The binder covers a stretch of β-sheet on an archaeal exosome subunit, together with a loop bearing a histidine and a tyrosine and an acidic patch where a helix ends.

Target sequence: MGSIHHITLRAIAQATEDIDRVKAALSLFIFGGEIEAVTTEGHYGNPITLLQAQIKGKDCDRFIELLKSRLSEPELERLKNELDERIDDECYLHIRFDKQAAYKGMAQLAATTDTIAAGIKLKVYPARREKAIKIAEEIF

Starting minibinder, 86 residues: MSIKERFLEAAEETRERIKEQFPEHKEVIDKLFKRLMRKGKQYPKNYTAEEIYVDLLEKVLKKVKNKALKKVLLQKFSENLRILEQ

Predicted structure:
């Protein structure tokens, strides 16, 4: 039970996308867990599918190890330098991955909005953003 | 007026109007609109508009039992989030 409470992985599949392909891309970042799929209307009224998975327990450390092993050195340095801006007031650390790279089995930080989004809930007591930043600095 | 300022202003106006329509639900309405505004301030860096909408949808489905209020909230969240994308 490290410094992470849980991790949420999300991807949004547009109506024109192959949901199974998006599931496969999301699977790159999880460890045999279930991927929930919910079809709903997006904020423009178009149909979308929300794909979501949760990472808990020991697998949270495996997720961090995956990032450290798969991201390039410049990407890891960029992430370290951006921790302050990626951590919100609810103590989630936000990391977005390139969905197209994930289709190819690669983990790369995203440059666009077509992403697999990770939300890492940091264990902070009391829950303060400043403390969450320090915890994240220890993780990376 | 910036797009983000327009979004925040519209969200405040909508929050008050919905509270007038559903006075028994003021606390949950306030909570949901505070969440909308907090996440909207992080647009586009930490959240896309779709991600904010889906997050709010999950909260509405969990916390709001009144069917009419659910419908109005989701419609207005969509409208407010579209402002960010202008």
């Amino acid at each position: 039970m490290g410094s992470i409470h849980h991790i949420t992985l999300r991807a949004i599949a547009q109506a024109t996308e192959d949901i199974d392909r998006v599931k496969a891309a999301l699977s790159l970042f999880i460890f045999g867990g279930e991927i929930e799929a919910v079809t709903t209307e997006g904020h423009y009224g178009n149909p979308i599918t929300l794909l979501q998975a949760q990472i808990k327990g020991k697998d949270c450390d495996r997720f961090i190890e995956l990032l450290k092993s798969r991201l390039s050195e410049p990407e890891l340095e960029r992430l370290k330098n951006e921790l302050d801006e990626r951590i919100d007031d609810e103590c989630y650390l936000h990391i977005r991955f390139d969905k197209q790279a994930a289709y190819k089995g690669m983990a790369q930080l995203a440059a666009t909005t077509d992403t697999i989004a990770a939300g890492i809930k940091l264990k902070v007591y009391p829950a303060r953003r400043e403390k969450a930043i320090k915890i994240a600095e220890e993780i990376f | 007026m910036s797009i983000k300022e327009r979004f925040l202003e519209a969200a405040e106006e909508t929050r008050e109007r919905i509270k007038e329509q559903f006075p028994e639900h003021k606390e949950v309405i306030d909570k949901l609109f505070k969440r909308l505004m907090r996440k909207g301030k992080q647009y586009p860096k930490n959240y896309t508009a779709e991600e904010i909408y889906v997050d709010l949808l999950e909260k509405v489905l969990k916390k709001v039992k009144n069917k009419a209020l659910k419908k109005v909230l989701l419609q207005k969240f969509s409208e407010n989030l579209r402002i960010l994308e202008q």

Binder residues 45 to 48 form a loop that lies against target Glu85 and His94. The binder's third helix reaches the sheet, and both its third and fourth helices meet the target loop around His43. All structures and outcomes here are predictions, with no measured affinities behind them. Each mutant is made from the best design so far, the incumbent, and compared with it.

## Mutant 1: K45R/Y53Q

Binder Lys45 forms a salt bridge with target Glu85, and binder Tyr53 rests on target Gly42 and His43. With K45R/Y53Q, predicted affinity is about the same, and the starting design stays. Arg45 trades the salt bridge for hydrogen bonds to the target, while Gln53 makes no lasting contact. The gains may offset the losses.

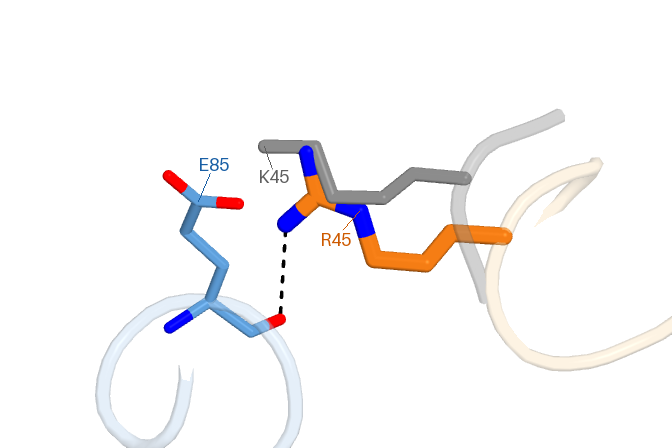
K45R beside target Glu85, with the old side chain gray, the new one orange and target residues blue. Throughout, dashed lines are the polar contacts of just the one model drawn; the discussion ignores those that don't recur across predictions.

## Mutant 2: R82G/E85L

In the binder's fourth helix, Arg82 and Glu85 both hydrogen-bond to target His43 and lie against target Tyr44. R82G/E85L ranks about level with the incumbent and is not kept. Neither new residue holds a contact, which suggests that these polar interactions bring little net benefit, perhaps because water competes for them.

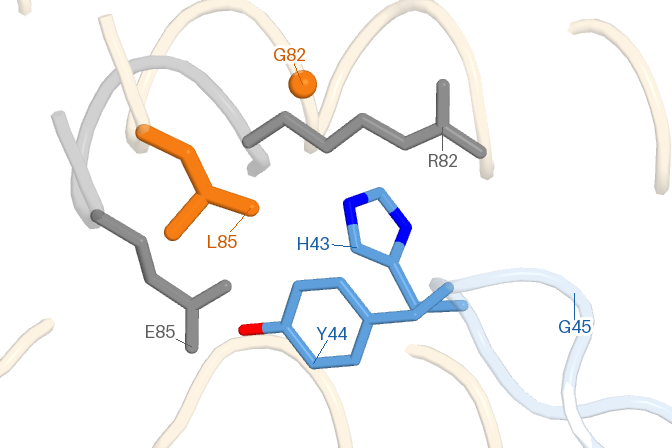
R82G/E85L near target His43, Tyr44 and Gly45.

## Mutant 3: N46E/E50R/L57V

Binder Asn46 touches target Glu85 and His94, binder Glu50 sits against target Ile12, Gly42 and His43, and binder Leu57 grazes target Thr40. Changing all three ranks worse. No reliable pose emerges, so contacts cannot explain the loss. Reversing the charge at position 50 and bringing a glutamate near the acidic patch are both plausible causes.

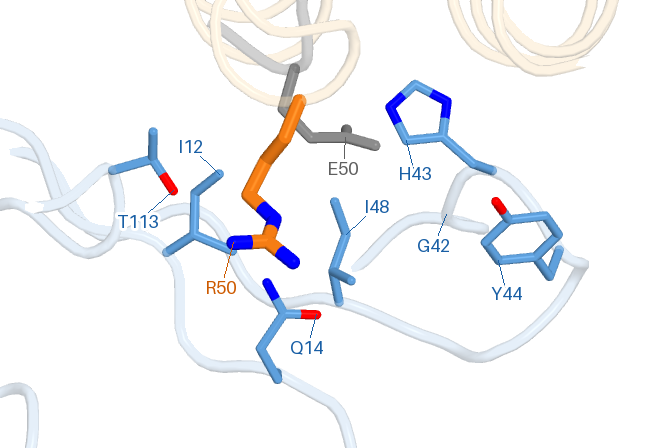
E50R among target residues including Ile12, His43, Tyr44 and Ile48.

## Mutant 4: R82Y

Binder Arg82, which bonds to the backbone of target His43 and touches target Tyr44, now becomes tyrosine. The modelled interface improves, and R82Y enters the incumbent. Tyr82 keeps the backbone hydrogen bond and lays its ring against both target residues, while binder Leu81 gains a contact with target His43. An aromatic side chain probably complements this two-ring loop better than a flexible, charged one.

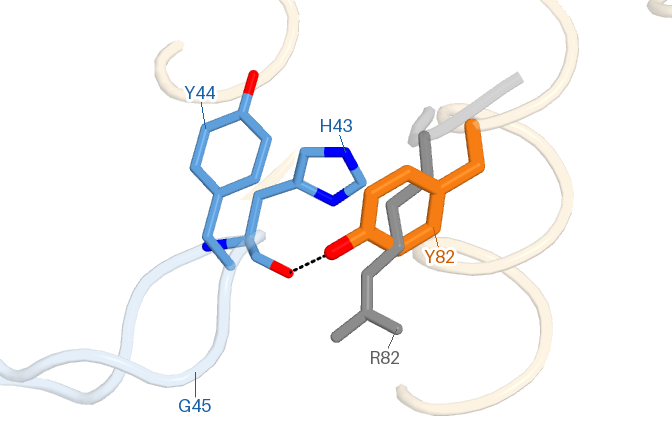
R82Y beside target His43, Tyr44 and Gly45.

## Mutant 5: N46F/L81I

Binder Asn46 touches target His94 and makes a main-chain hydrogen bond to target Arg96; binder Leu81 touches target His43. N46F/L81I is predicted to bind far more tightly, and both changes are carried forward. Phe46 retains the main-chain bond and spreads across target Arg86, Ile87, Asp88 and His94, whereas Ile81 keeps leucine's contact. Binder Asp55 also gains a salt bridge to target Arg10. The broader packing of the phenyl ring is the likeliest explanation, although neither change is tested alone.

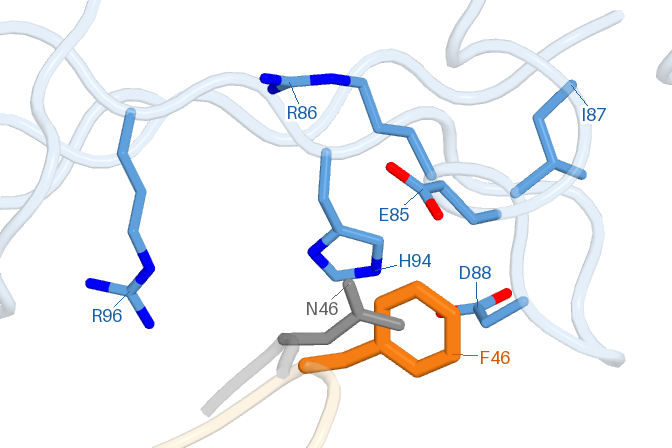
N46F with target Glu85, Arg86, Ile87, Asp88, His94 and Arg96.

## Mutant 6: L36F

Leu36, in the binder's second helix, has no regular partner on the target. With phenylalanine there, predicted affinity is much lower. Phe36 does not engage the target either, so direct contacts offer no explanation. Target Arg10 switches its salt bridge from binder Asp55 to binder Glu51, hinting that the larger ring disturbs the binder's own packing.

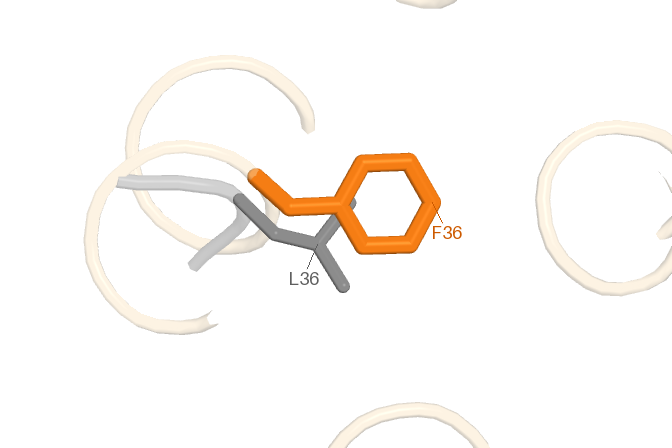
L36F, with no target residue near enough to be drawn.

## Mutant 7: N66D

Binder Asn66 lies in a loop that makes no sustained target contact. Aspartate leaves the ranking essentially unchanged and is not adopted. Asp66 also stays clear of the target, where its charge presumably matters little.

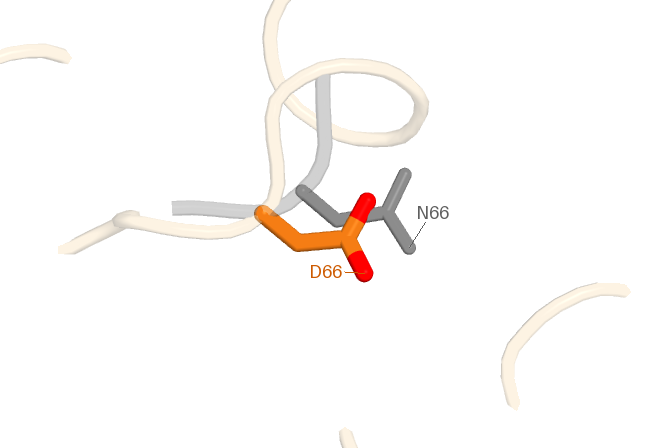
N66D, with no target residue within drawing range.

## Mutant 8: L57H

In the binder's third helix, Leu57 rests on target Thr40. When histidine replaces it, the modelled interface deteriorates sharply. His57 hydrogen-bonds to that threonine, but binder Phe46 loses target Ile87 and binder Glu50 loses target Tyr44. The rigid ring may fit awkwardly here, costing more in packing than its hydrogen bond returns.

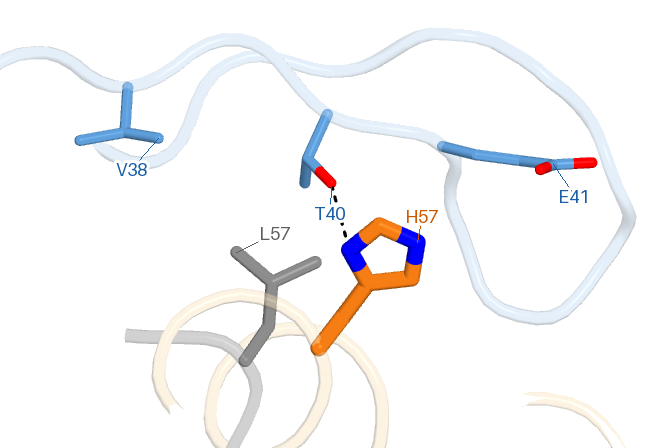
L57H beside target Val38, Thr40 and Glu41.

## Mutant 9: Y47W/L57H

This mutant alters binder Tyr47, which leans on target His94, along with binder Leu57 over target Thr40. It ranks far worse, and its placement on the target is uncertain. Because L57H alone carries a large penalty, the effect of the bulkier tryptophan cannot be judged.

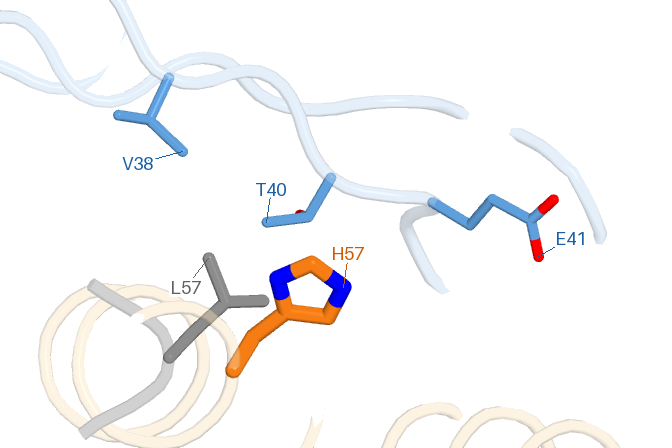
L57H in the double mutant, with target Val38, Thr40 and Glu41.

## Mutant 10: Y47Q/E85T

Binder Tyr47 contacts target His94, and binder Glu85 hydrogen-bonds to target His43 and Tyr44. Y47Q/E85T is predicted to bind much more weakly. The binder shifts: Gln47 still touches target His94, but binder Phe46 no longer does, and Thr85 bonds to target Gln14 instead. Since mutant 2 tolerates losing binder Glu85, the missing ring at position 47 is the stronger suspect.

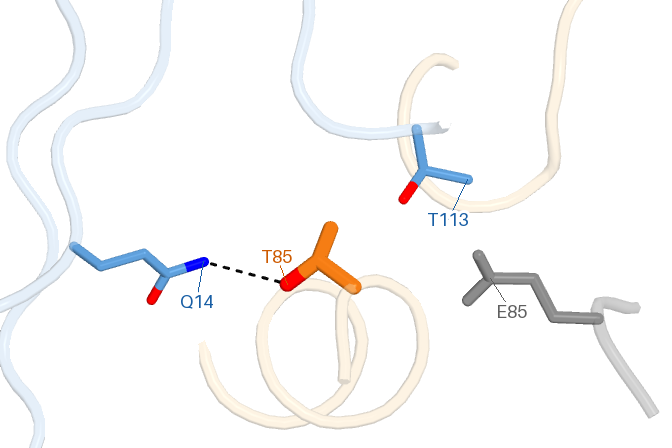
E85T near target Gln14 and Thr113, with the old binder superimposed on the new pose.

## Mutant 11: E58N

Binder Glu58 forms a salt bridge with target Arg10 and a hydrogen bond with target Gln52, though it lies near the like-charged target Glu36. Predicted affinity is lower with E58N. Asn58 touches only target Val38, and binder Asp55 also loses its bridge to target Arg10. Relief from repulsion apparently does not repay the lost polar partners.

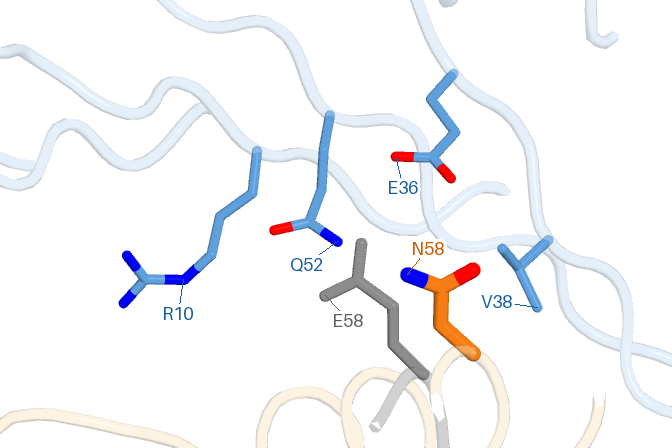
E58N with target Arg10, Glu36, Val38 and Gln52.

## Mutant 12: Y47S/L57K

Serine replaces binder Tyr47 at target His94, and lysine replaces binder Leu57 at target Thr40. The pair ranks far worse. Ser47 loses the histidine and only brushes target Arg96, while Lys57 hydrogen-bonds to target Thr40 and the backbone of target Glu41. As the lysine finds partners, the cost more likely comes from removing the aromatic ring.

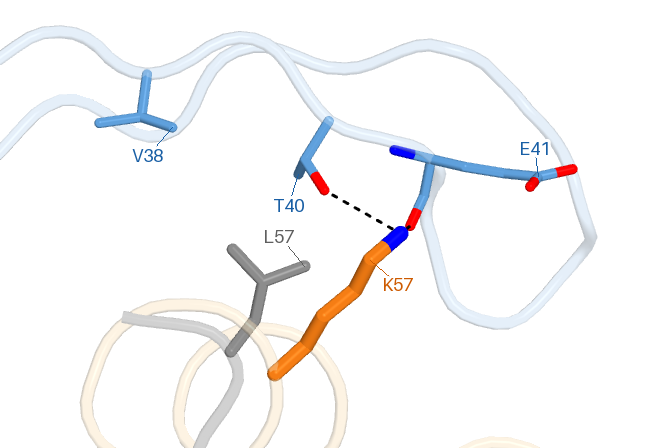
L57K beside target Val38, Thr40 and Glu41.

## Mutant 13: E50D

Binder Glu50 nestles among target Ile12, Tyr44 and Ile48 and bonds to the backbone of target His43. E50D keeps the charge but removes one methylene group. The modelled interface deteriorates greatly. Of those partners, Asp50 retains only target Ile48, suggesting that this site depends on the reach of the side chain.

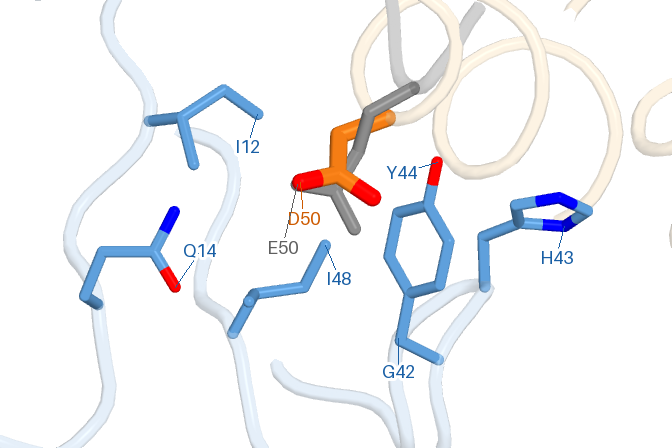
E50D among target residues including Ile12, His43, Tyr44 and Ile48.

## Mutant 14: K45L/Y47S/L57K

Binder Lys45, Tyr47 and Leu57 touch target Glu85, His94 and Thr40, respectively. With all three changed, predicted affinity is far lower. Leu45 and Ser47 merely skim target Arg96, while Lys57 repeats its hydrogen bonds from mutant 12. The binder loop again seems to lose its grip, and leucine does not restore it.

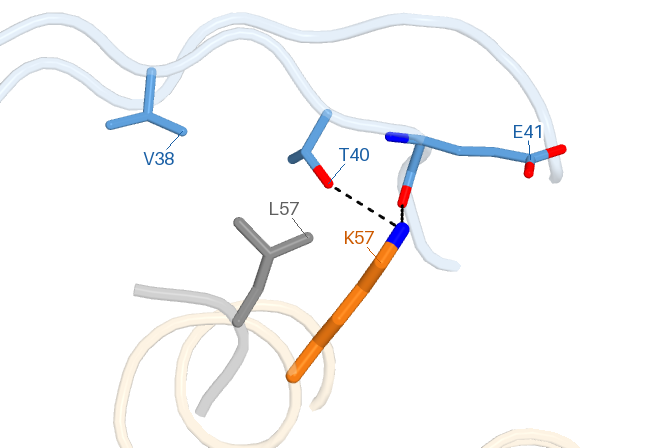
L57K in the triple mutant, with target Val38, Thr40 and Glu41.

## Mutant 15: A49N/E51Q

Binder Ala49 lightly touches target His43 and Tyr44, and binder Glu51 forms a salt bridge with target Arg96. A49N/E51Q ranks much worse and yields no dependable pose. Glutamine cannot supply the charge for that bridge, and asparagine may crowd the target loop, but the two effects cannot be separated.

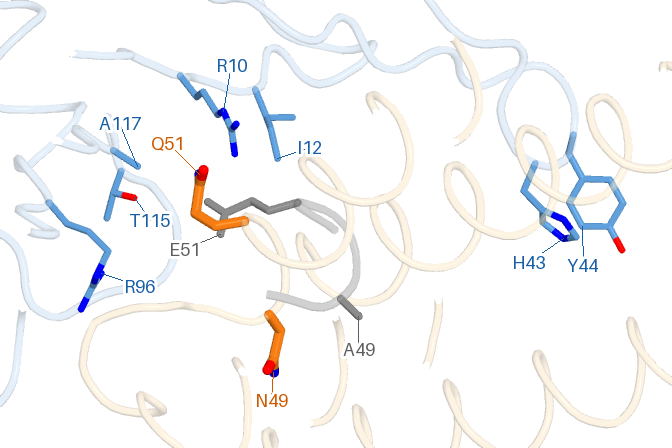
A49N/E51Q with target residues including Arg10, His43, Tyr44 and Arg96.

## Mutant 16: E50L/E58H

Two binder glutamates change together: Glu50, bonded to the backbone of target His43, and Glu58, paired with target Arg10 and Gln52. The mutant is predicted to bind far more weakly. Its pose is too uncertain to read, but the result agrees with the penalties for changing either glutamate alone.

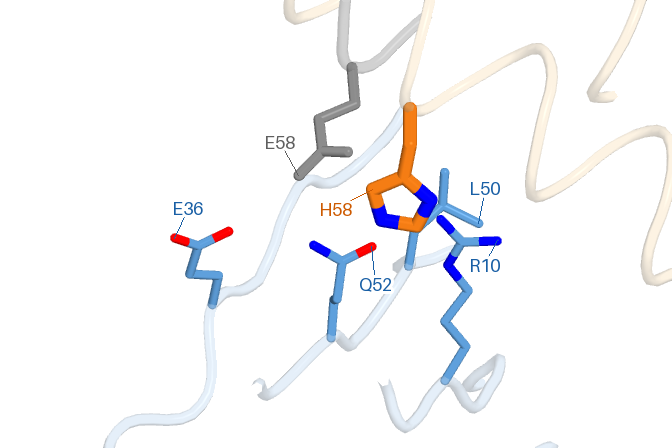
E58H near target Arg10, Glu36, Leu50 and Gln52.

## Mutant 17: E51M/L61Q

Binder Glu51 pairs with target Arg96, while binder Leu61 only just reaches target Val38. With E51M/L61Q the ranking is far worse, and the binder cannot be placed with confidence. As in mutant 15, position 51 loses its charge, which implicates the salt bridge without isolating it.

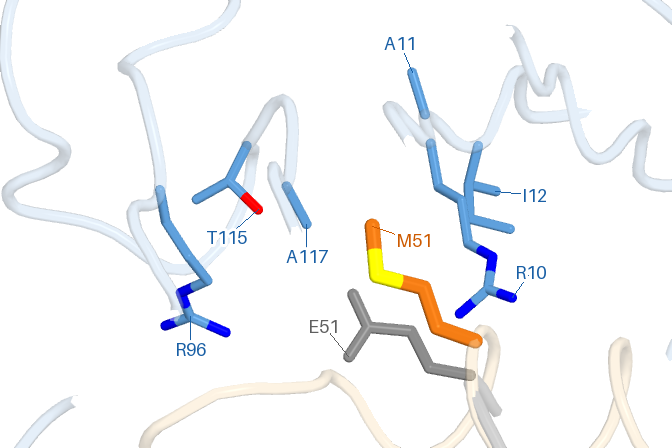
E51M with target residues including Arg10, Ile12, Arg96 and Ala117.

## Mutant 18: P44A/L57K/I81L

Binder Pro44 has no stable target contact, binder Leu57 rests on target Thr40, and binder Ile81 touches target His43. P44A/L57K/I81L has higher predicted affinity and becomes the incumbent. Ala44 remains off the target, and the restored Leu81 only grazes target His43. Lys57 hydrogen-bonds to target Thr40 and the backbone of target Glu41, while binder Glu50 adds contacts with target Gly42 and His43. The flexible lysine may reach polar partners more easily than histidine, or removing proline may relax the binder loop. Either way, the result strengthens the case against Y47S in mutants 12 and 14.

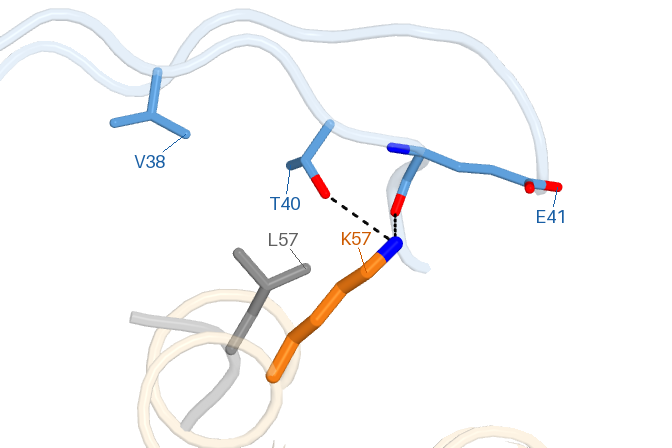
L57K with target Val38, Thr40 and Glu41.

This incumbent is the best design overall. It differs from the start by P44A/N46F/L57K/R82Y, ranks far better, and has a confidently predicted interface.

Final sequence: MSIKERFLEAAEETRERIKEQFPEHKEVIDKLFKRLMRKGKQYAKFYTAEEIYVDLKEKVLKKVKNKALKKVLLQKFSENLYILEQ

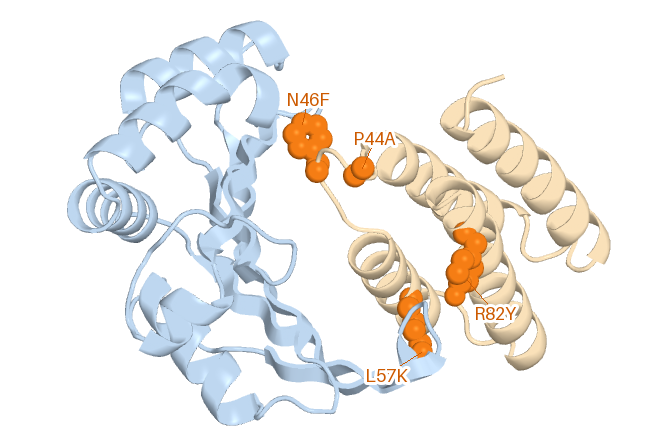
The whole final complex, with the target pale blue, the binder pale orange and side chains that differ from the start as orange spheres.

The predictions favor a binder with aromatic rings on both flanks of the site. Binder Phe46 and Tyr47 cover target His94, with the phenylalanine extending over target residues 85 to 88, while binder Tyr82 lies against target His43 and Tyr44.

Between these flanks, they favor long, charged side chains on the binder's third helix. Glu50 reaches the backbone of target His43, Glu51 pairs with target Arg96, and Lys57 can bond to target Thr40 and Glu41. Glutamate is also preferred to asparagine at binder position 58, although its salt bridge to target Arg10 is absent from the final model.

The predictions argue against shortening binder Glu50, placing histidine at position 57, or putting phenylalanine at position 36, even though that site makes no direct contact. Replacing binder Tyr47 or neutralizing binder Glu51 also looks costly, though the evidence comes only from combined changes.